Researcher: A strand glutamate, its charge lying beside aromatic side chains, marks this site on a thioredoxin family protein from Chromobacterium. The binder is a nanobody, numbered sequentially along its chain.

Target: MKNKIDGVGVEVVKFSTSWCGPCKSYAPVFQKAAEALLGDYSFAEVLPEDVDFRSYGVANVPTTIVFVDGFEQGRKQGAMMTTEQIKQFVEASL

Starting nanobody: QVQLQESGGGLVQAGGSLRLSCAASGSISSFNVMGWYRQAPGKEREFVAGINHVGITLYADSVKGRFTISRDNAKNTVYLQMNSLKPEDTAVYYCAVRELFRGAGGLSRGPGGDYWGQGTQVTVSS

Structure prediction before any mutation:
């Protein structure tokens, strides 16, 4: 069930704020992952002015959530330090 | 801007059926997931069923085989057919719609909108 829908069905979403130190450190790593996985997954960032973080159960930033076919399949709190860590987290959530 | 209007709740005897409806009005991406959550007294809200814009569905284990989710994209409406109802299904049922993030490579910025209805009570008597 987790493994199938081509790129269109997988979203990797970073919830963050502009004033958070760990978020600032994570942003370039997340950007590099988005570029490295071009065409495989949709990558997005979401700020508090975009949505109510409580609706996603996000209490701490940064938090990264993987949605498959629109359904949450995994989440990780805290900054990931390398693009490979992001890639492996996404693959483990599929 | 986006409003969700739920209907179809009520009181029913165990073993009975109900059909919930939720219509979404306003400007919403055609790329979305519509679904149902429920919250019983003293419990946390839990996922019940969802259906995405191309008809892929997901059900909570507790409702598989008894509940069927469907949608009418022309009406932006999601339905939940609830059969073989049990007292344990008693809860407030909430409609929810989440817009998909449609970036294909590269980083996009939200919003993927996340919208919730006010809830409709379902009560199953023994």
């Amino acid at each position: 069930m987790k493994n199938k829908i081509d790129g269109v069905g997988v979203e990797v979403v970073k919830f963050s704020t502009s004033w958070c130190g760990p978020c600032k450190s994570y942003a370039p790593v997340f950007q590099k992952a988005a570029e490295a996985l071009l065409g495989d997954y949709s990558f997005a960032e979401v700020l508090p002015e975009d949505v109510d973080f409580r609706s996603y159960g996000v209490a701490n930033v940064p938090t990264t959530i993987v949605f498959v076919d629109g359904f949450e399949q995994g989440r990780k709190q805290g900054a990931m330090m390398t693009t490979e860590q992001i890639k492996q987290f996404v693959e483990a959530s599929l | 801007q986006v409003q969700l209007q739920e209907s179809g709740g009520g009181l029913v005897q165990a073993g009975g059926s109900l059909r919930l409806s939720c219509a979404a009005s306003g400007s919403i991406s055609s790329f979305n997931v519509m679904g149902w959550y429920r919250q019983a007294p003293g419990k946390e809200r839990e996922f019940v069923a969802g259906i995405n814009h191309v008809g892929i569905t997901l059900y909570a284990d507790s409702v598989k085989g008894r509940f069927t989710i469907s949608r009418d994209n022309a009406k932006n409406t999601v339905y939940l057919q609830m059969n073989s109802l049990k007292p344990e299904d008693t809860a407030v049922y909430y409609c929810a719609v989440r817009e998909l993030f449609r970036g294909a490579g590269g980083l996009s910025r939200g919003p993927g909108g996340d919208y919730w209805g006010q809830g409709t009570q379902v009560t199953v008597s023994s």

Modeller: That glutamate is the target's E11, which forms a salt bridge with the binder's R98. The binder's CDR3 also runs along target residues F43 to E45, while CDR1 and CDR2 meet D69 to F71. All structures and binding outcomes here are computed, with nothing measured.

Researcher: I need a binder at least as good as the start. Does G106V clear that bar?

Modeller: No, it is predicted to fall short. The binder's G106, in CDR3, only grazes the target's A34, L38 and F43. With valine, no reliable complex emerges, so contacts cannot explain the loss.

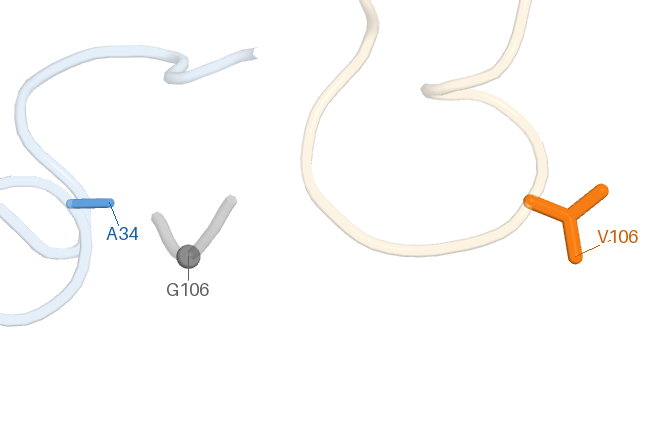
G106V overlaid on the earlier pose near A34, with the old residue gray, the new one orange and target residues blue. Dashes in these pictures mark polar contacts in a single prediction; the text goes by what most predictions agree on, which may be fewer bonds.

Researcher: What's the binding verdict on V33I/I51L?

Modeller: Unfavorable: weaker predicted binding. In CDR1, V33 rests against the target's G70 and F71, while CDR2's I51 hardly reaches F71. The variant's placement is uncertain, and this step cannot separate the replacements.

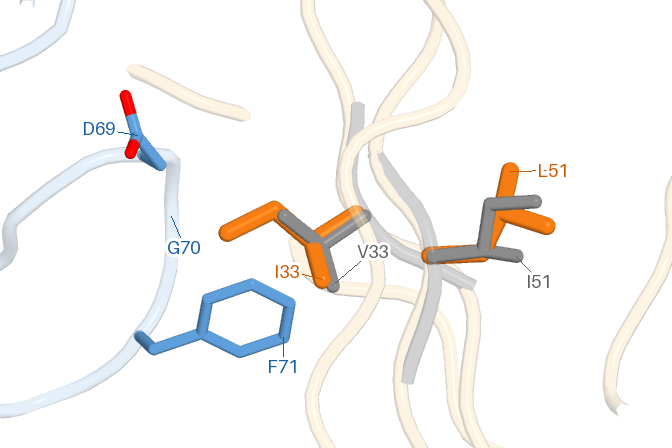
V33I/I51L overlaid on the earlier pose beside target D69, G70 and F71.

Researcher: Is binding lower or higher after D114M?

Modeller: Much higher in the prediction, making this the running best. The CDR3 aspartate lies against the target's Y56, whereas methionine covers S55 too, and the binder's W116 gains a hydrogen bond to the S55 backbone. A flexible, uncharged side chain probably suits this helix surface better than a carboxylate.

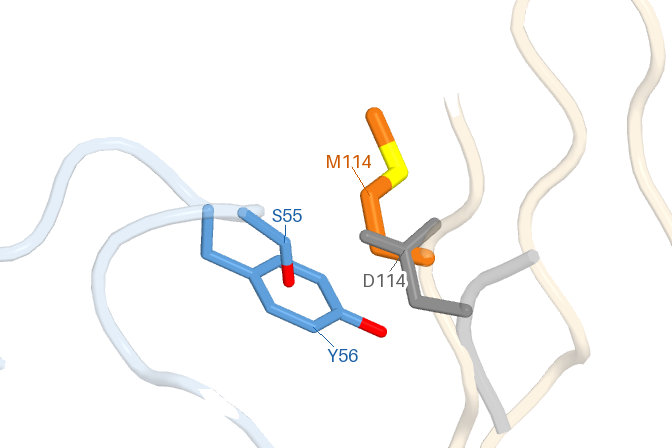
D114M with target S55 and Y56.

Researcher: A colleague thinks L107V binds more poorly than the running best. Is that true?

Modeller: No, predicted binding is comparable. Either side chain at this CDR3 position nestles against the target's F30, Q31 and F43 to E45, so a smaller hydrophobic group seems sufficient. The running best keeps leucine.

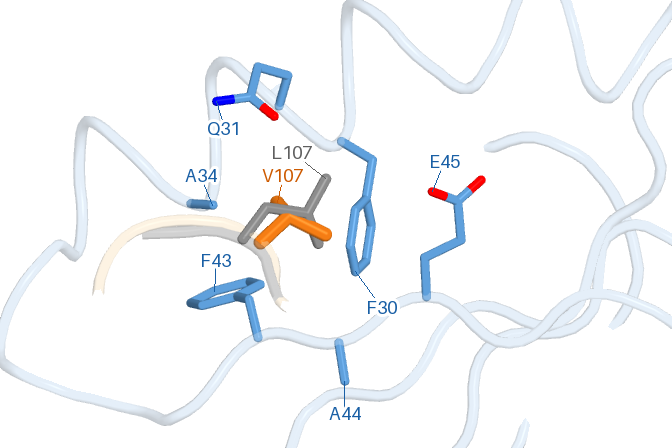
L107V among target F30, Q31 and F43 to E45.

Researcher: Is V33I alone predicted to strengthen or weaken binding?

Modeller: To weaken it. Isoleucine still meets the target's G70 and F71, but the binder's V54 loses contact with target V8. The extra carbon may nudge the neighboring CDR2.

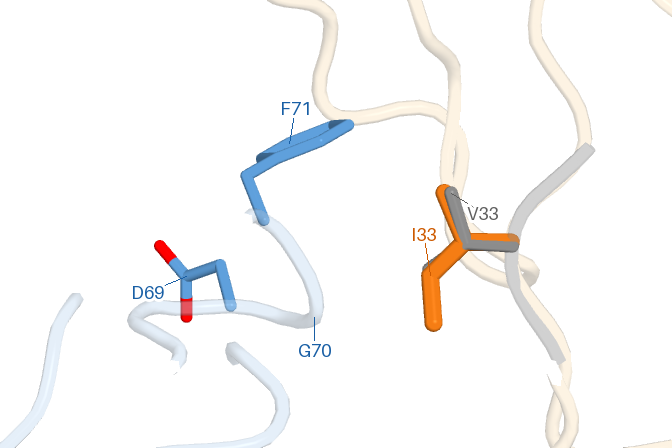
V33I beside target G70 and F71.

Researcher: Where does N52I/H53W land relative to the running best?

Modeller: Far below it, as modelled. In CDR2, N52 hydrogen-bonds to the target's D69 backbone and H53 leans on its V8. Isoleucine cannot make that bond and tryptophan adds bulk, but without a trustworthy pose either could be responsible.

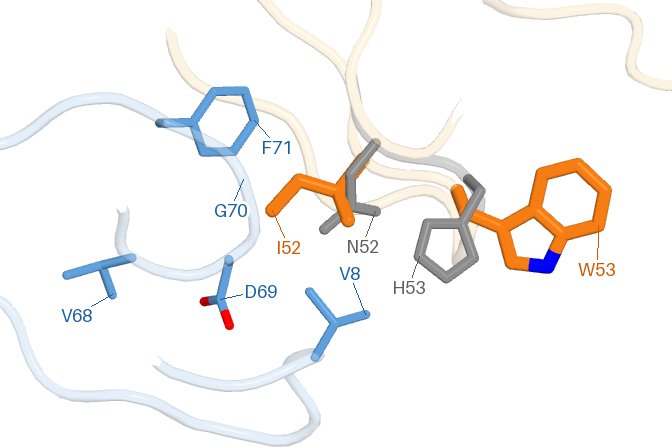
N52I/H53W overlaid on the earlier pose near target V8 and D69.

Researcher: Does G50L/L100K at least match the running best?

Modeller: No, it is predicted to fall far short. CDR2's G50 skims the target's F71, and CDR3's L100 lies against V8, E11 and G70. The variant has no dependable pose. Crowding at binder position 50 or lost hydrophobic contact at 100 might explain it.

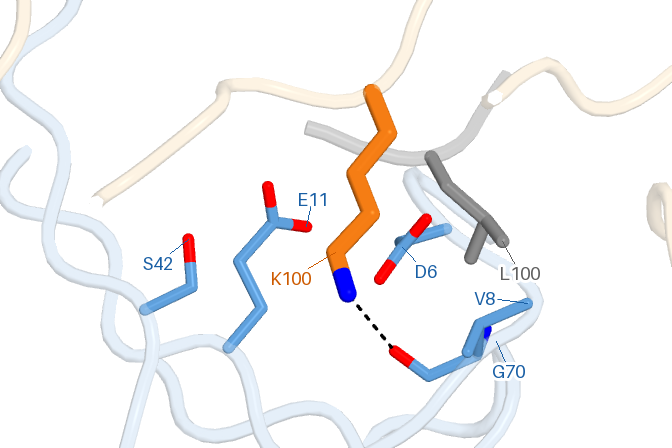
L100K near target V8, E11 and G70.

Researcher: What's the verdict on G106V/L107V?

Modeller: Favorable: stronger predicted binding, and the pair joins D114M in the running best. V106 now presses on the target's helix at A34 and E35, which glycine scarcely reaches, while V107 keeps leucine's partners. Shortening 107 may make room for 106, but G106V alone was tested without M114, so that coupling is uncertain.

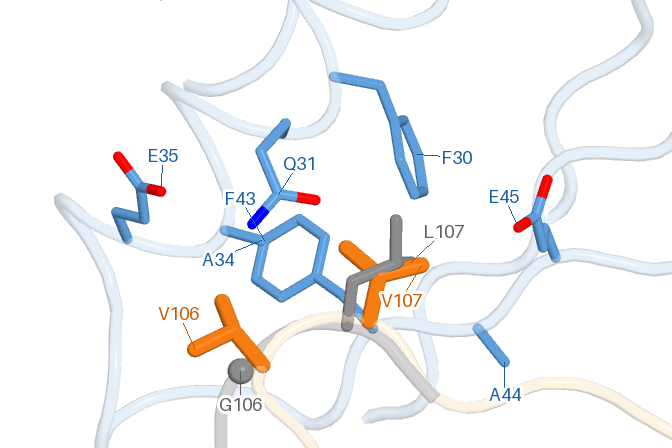
G106V/L107V with target F30, Q31, A34, E35 and F43.

Researcher: Is binding lower or higher after H53K/R102N?

Modeller: Much lower, by prediction. The binder's H53 now hydrogen-bonds to the target's D6 backbone, and R102, in CDR3, just brushes D6. The variant cannot be placed with confidence, leaving the cause unresolved.

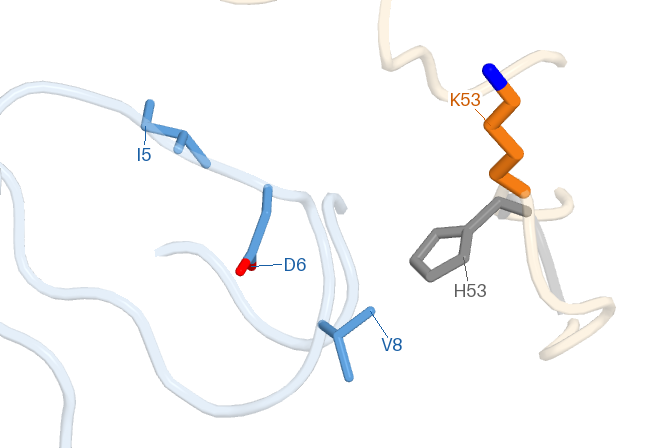
H53K near target I5, D6 and V8.

Researcher: My colleague expects R109P to bind more poorly. Is that so?

Modeller: Yes, the prediction agrees. CDR3's R109 lies along the target's L47 and forms a salt bridge with D50. Proline gives up both and makes only glancing contact with A44 and E45, and the binder's S108 loses a hydrogen bond to the F43 backbone. This acidic loop seems to favor a long, positive side chain.

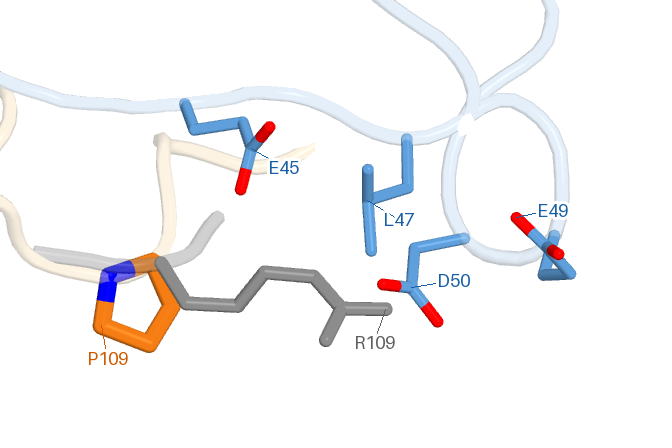
R109P with target E45, L47, E49 and D50.

Researcher: Is N52H predicted to strengthen or weaken binding?

Modeller: To weaken it greatly, leaving no credible pose. Histidine can donate hydrogen bonds, but its ring may not fit where the binder's asparagine reaches the target's D69 backbone.

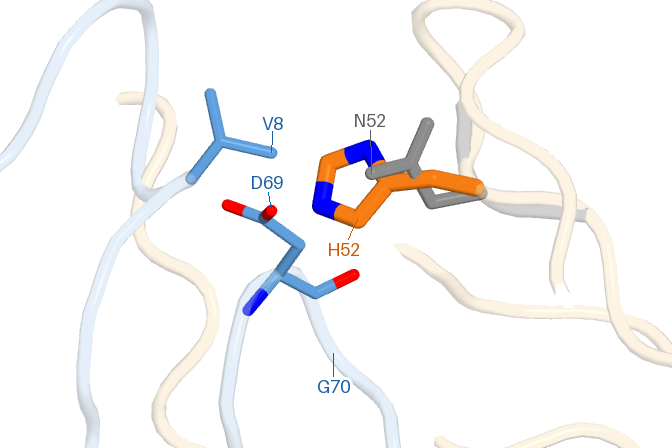
N52H overlaid on the earlier pose near target D69 and G70.

Researcher: Where does L100N land against the running best?

Modeller: Below it in the prediction. Leucine sits against the target's E11, whereas asparagine turns toward D6 and G7, hydrogen-bonding to the D6 backbone. Meanwhile the binder's F101 and G110 lose their backbone bonds to E11 and E45. Leucine may help hold CDR3 in position.

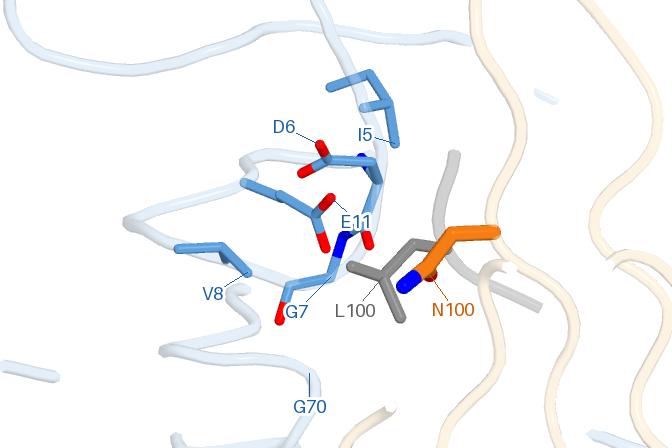
L100N with target D6, G7 and E11.

Researcher: Is P111K at least as good as the running best?

Modeller: Yes, it is predicted to surpass it and is carried forward. This CDR3 proline only grazes the target's D50, while lysine settles against it. Positive charge plausibly suits the acidic loop, though lysine forms no salt bridge and the binder's F101 and R109 lose some packing.

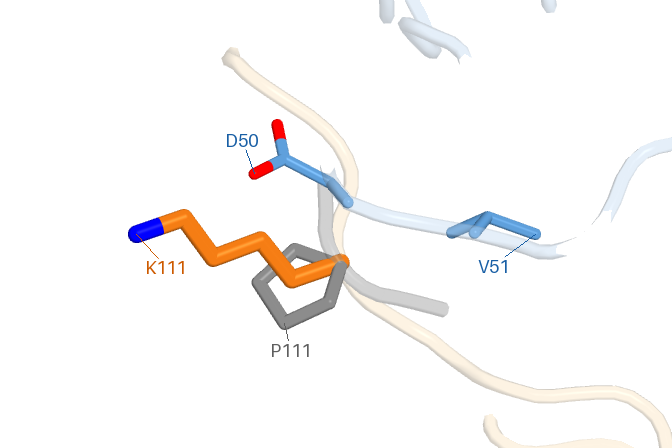
P111K beside target D50 and V51.

Researcher: What's the verdict on L100N/R109K?

Modeller: Unfavorable: weaker predicted binding. Asparagine again leaves the target's E11, this time for G7. Lysine keeps the charge but loses arginine's salt bridges to target E49 and D50. Since L100N also does worse alone, the cost of R109K is unclear.

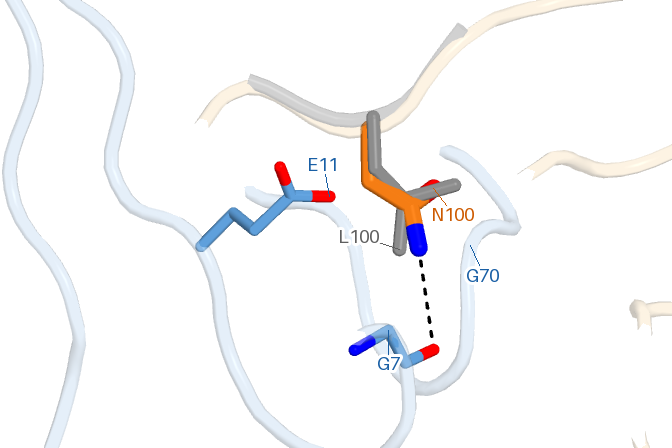
L100N with target G7, E11 and G70.

Researcher: Is binding lower or higher after R98E?

Modeller: Far lower, as computed, with no reliable pose. CDR3's R98 pairs with the target's E11, lies against Y56 and F67, and hydrogen-bonds to the G70 backbone. Glutamate would likely replace attraction to E11 with repulsion.

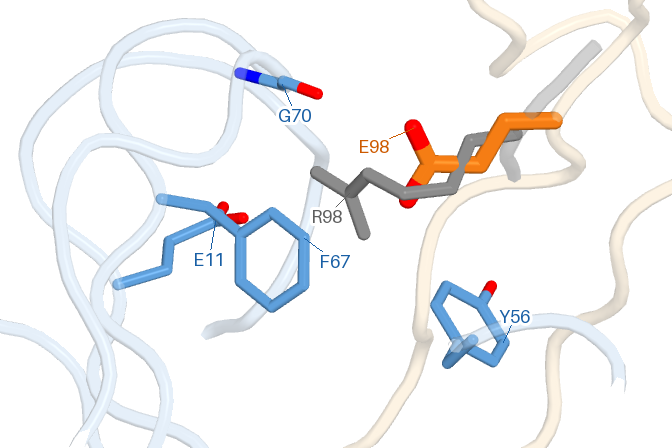
R98E with target E11, Y56, F67 and G70.

Researcher: Is my colleague right that I56L binds more poorly?

Modeller: No, predicted binding is comparable, and isoleucine stays. Both isomers rest on the target's D69 from CDR2, so their branching seems unimportant.

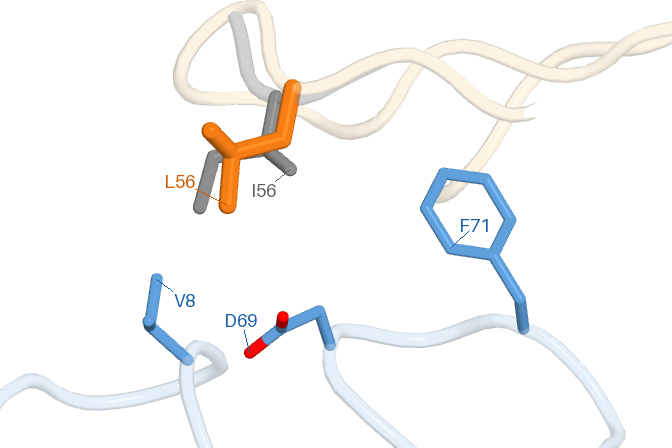
I56L near target D69 and F71.

Researcher: Is S108T predicted to strengthen or weaken binding?

Modeller: Neither, so serine stays. Both CDR3 residues pair their backbone with the target's F43 and E45. Threonine trades a further hydrogen bond to F43 for contact with A44, apparently an even exchange.

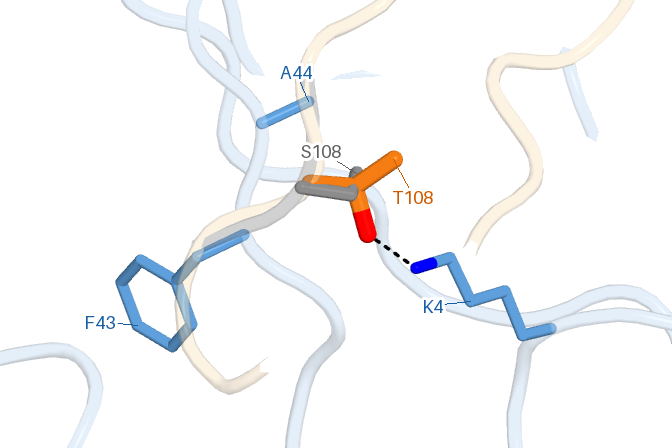
S108T with target F43 and A44.

Researcher: Where does I56S land relative to the running best?

Modeller: On par in the prediction, and it is not adopted. Serine drops the contact with target D69 and merely brushes F71, suggesting that this binder side chain contributes little.

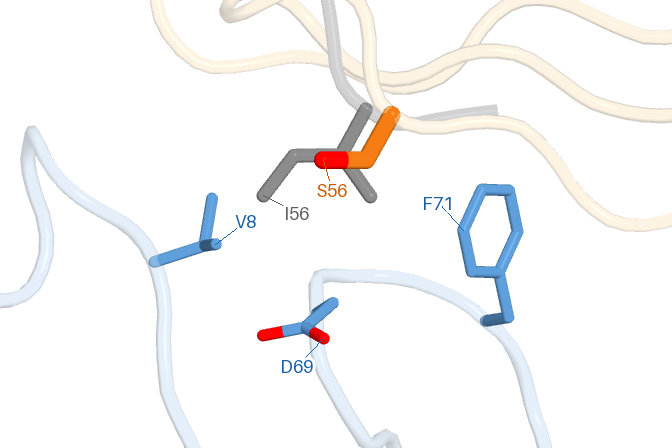
I56S near target D69 and F71.

Researcher: Which design is best overall?

Modeller: The one carrying G106V/L107V/P111K/D114M, which has a confidently modelled interface and far stronger predicted binding than the start.

Final nanobody: QVQLQESGGGLVQAGGSLRLSCAASGSISSFNVMGWYRQAPGKEREFVAGINHVGITLYADSVKGRFTISRDNAKNTVYLQMNSLKPEDTAVYYCAVRELFRGAGVVSRGKGGMYWGQGTQVTVSS

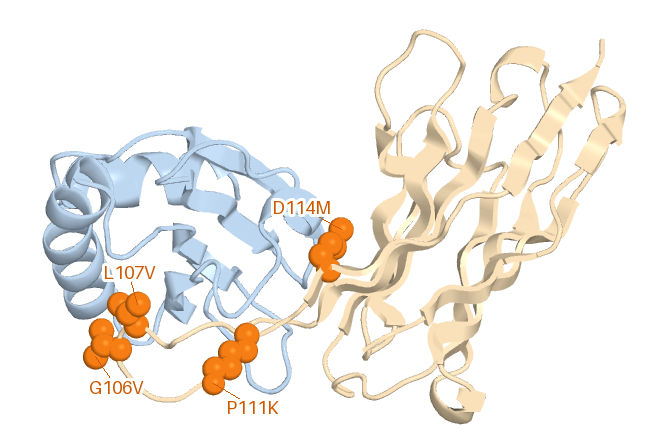
The whole final complex, with the target pale blue, the binder pale orange and side chains that differ from the start as orange spheres.

Researcher: What does this target want from a binder?

Modeller: The predictions favor an interface carried mainly by CDR3. They favor arginine at binder position 98 for the target's E11, with leucine beside it at 100, and arginine at 109 and lysine at 111 for the acidic loop around D50. Methionine at 114 suits the target's S55 and Y56, and valines together at 106 and 107 suit the surface around F30 and A34. Backbone pairing with F43 and E45 accepts serine or threonine at 108.

Outside CDR3, they favor valine at 33 against the target's G70 and F71, and asparagine at 52 for the D69 backbone, while binder position 56 is tolerant. They argue against negative charge at 98 or 114, asparagine at 100, proline at 109, and extra bulk at 33 or 52.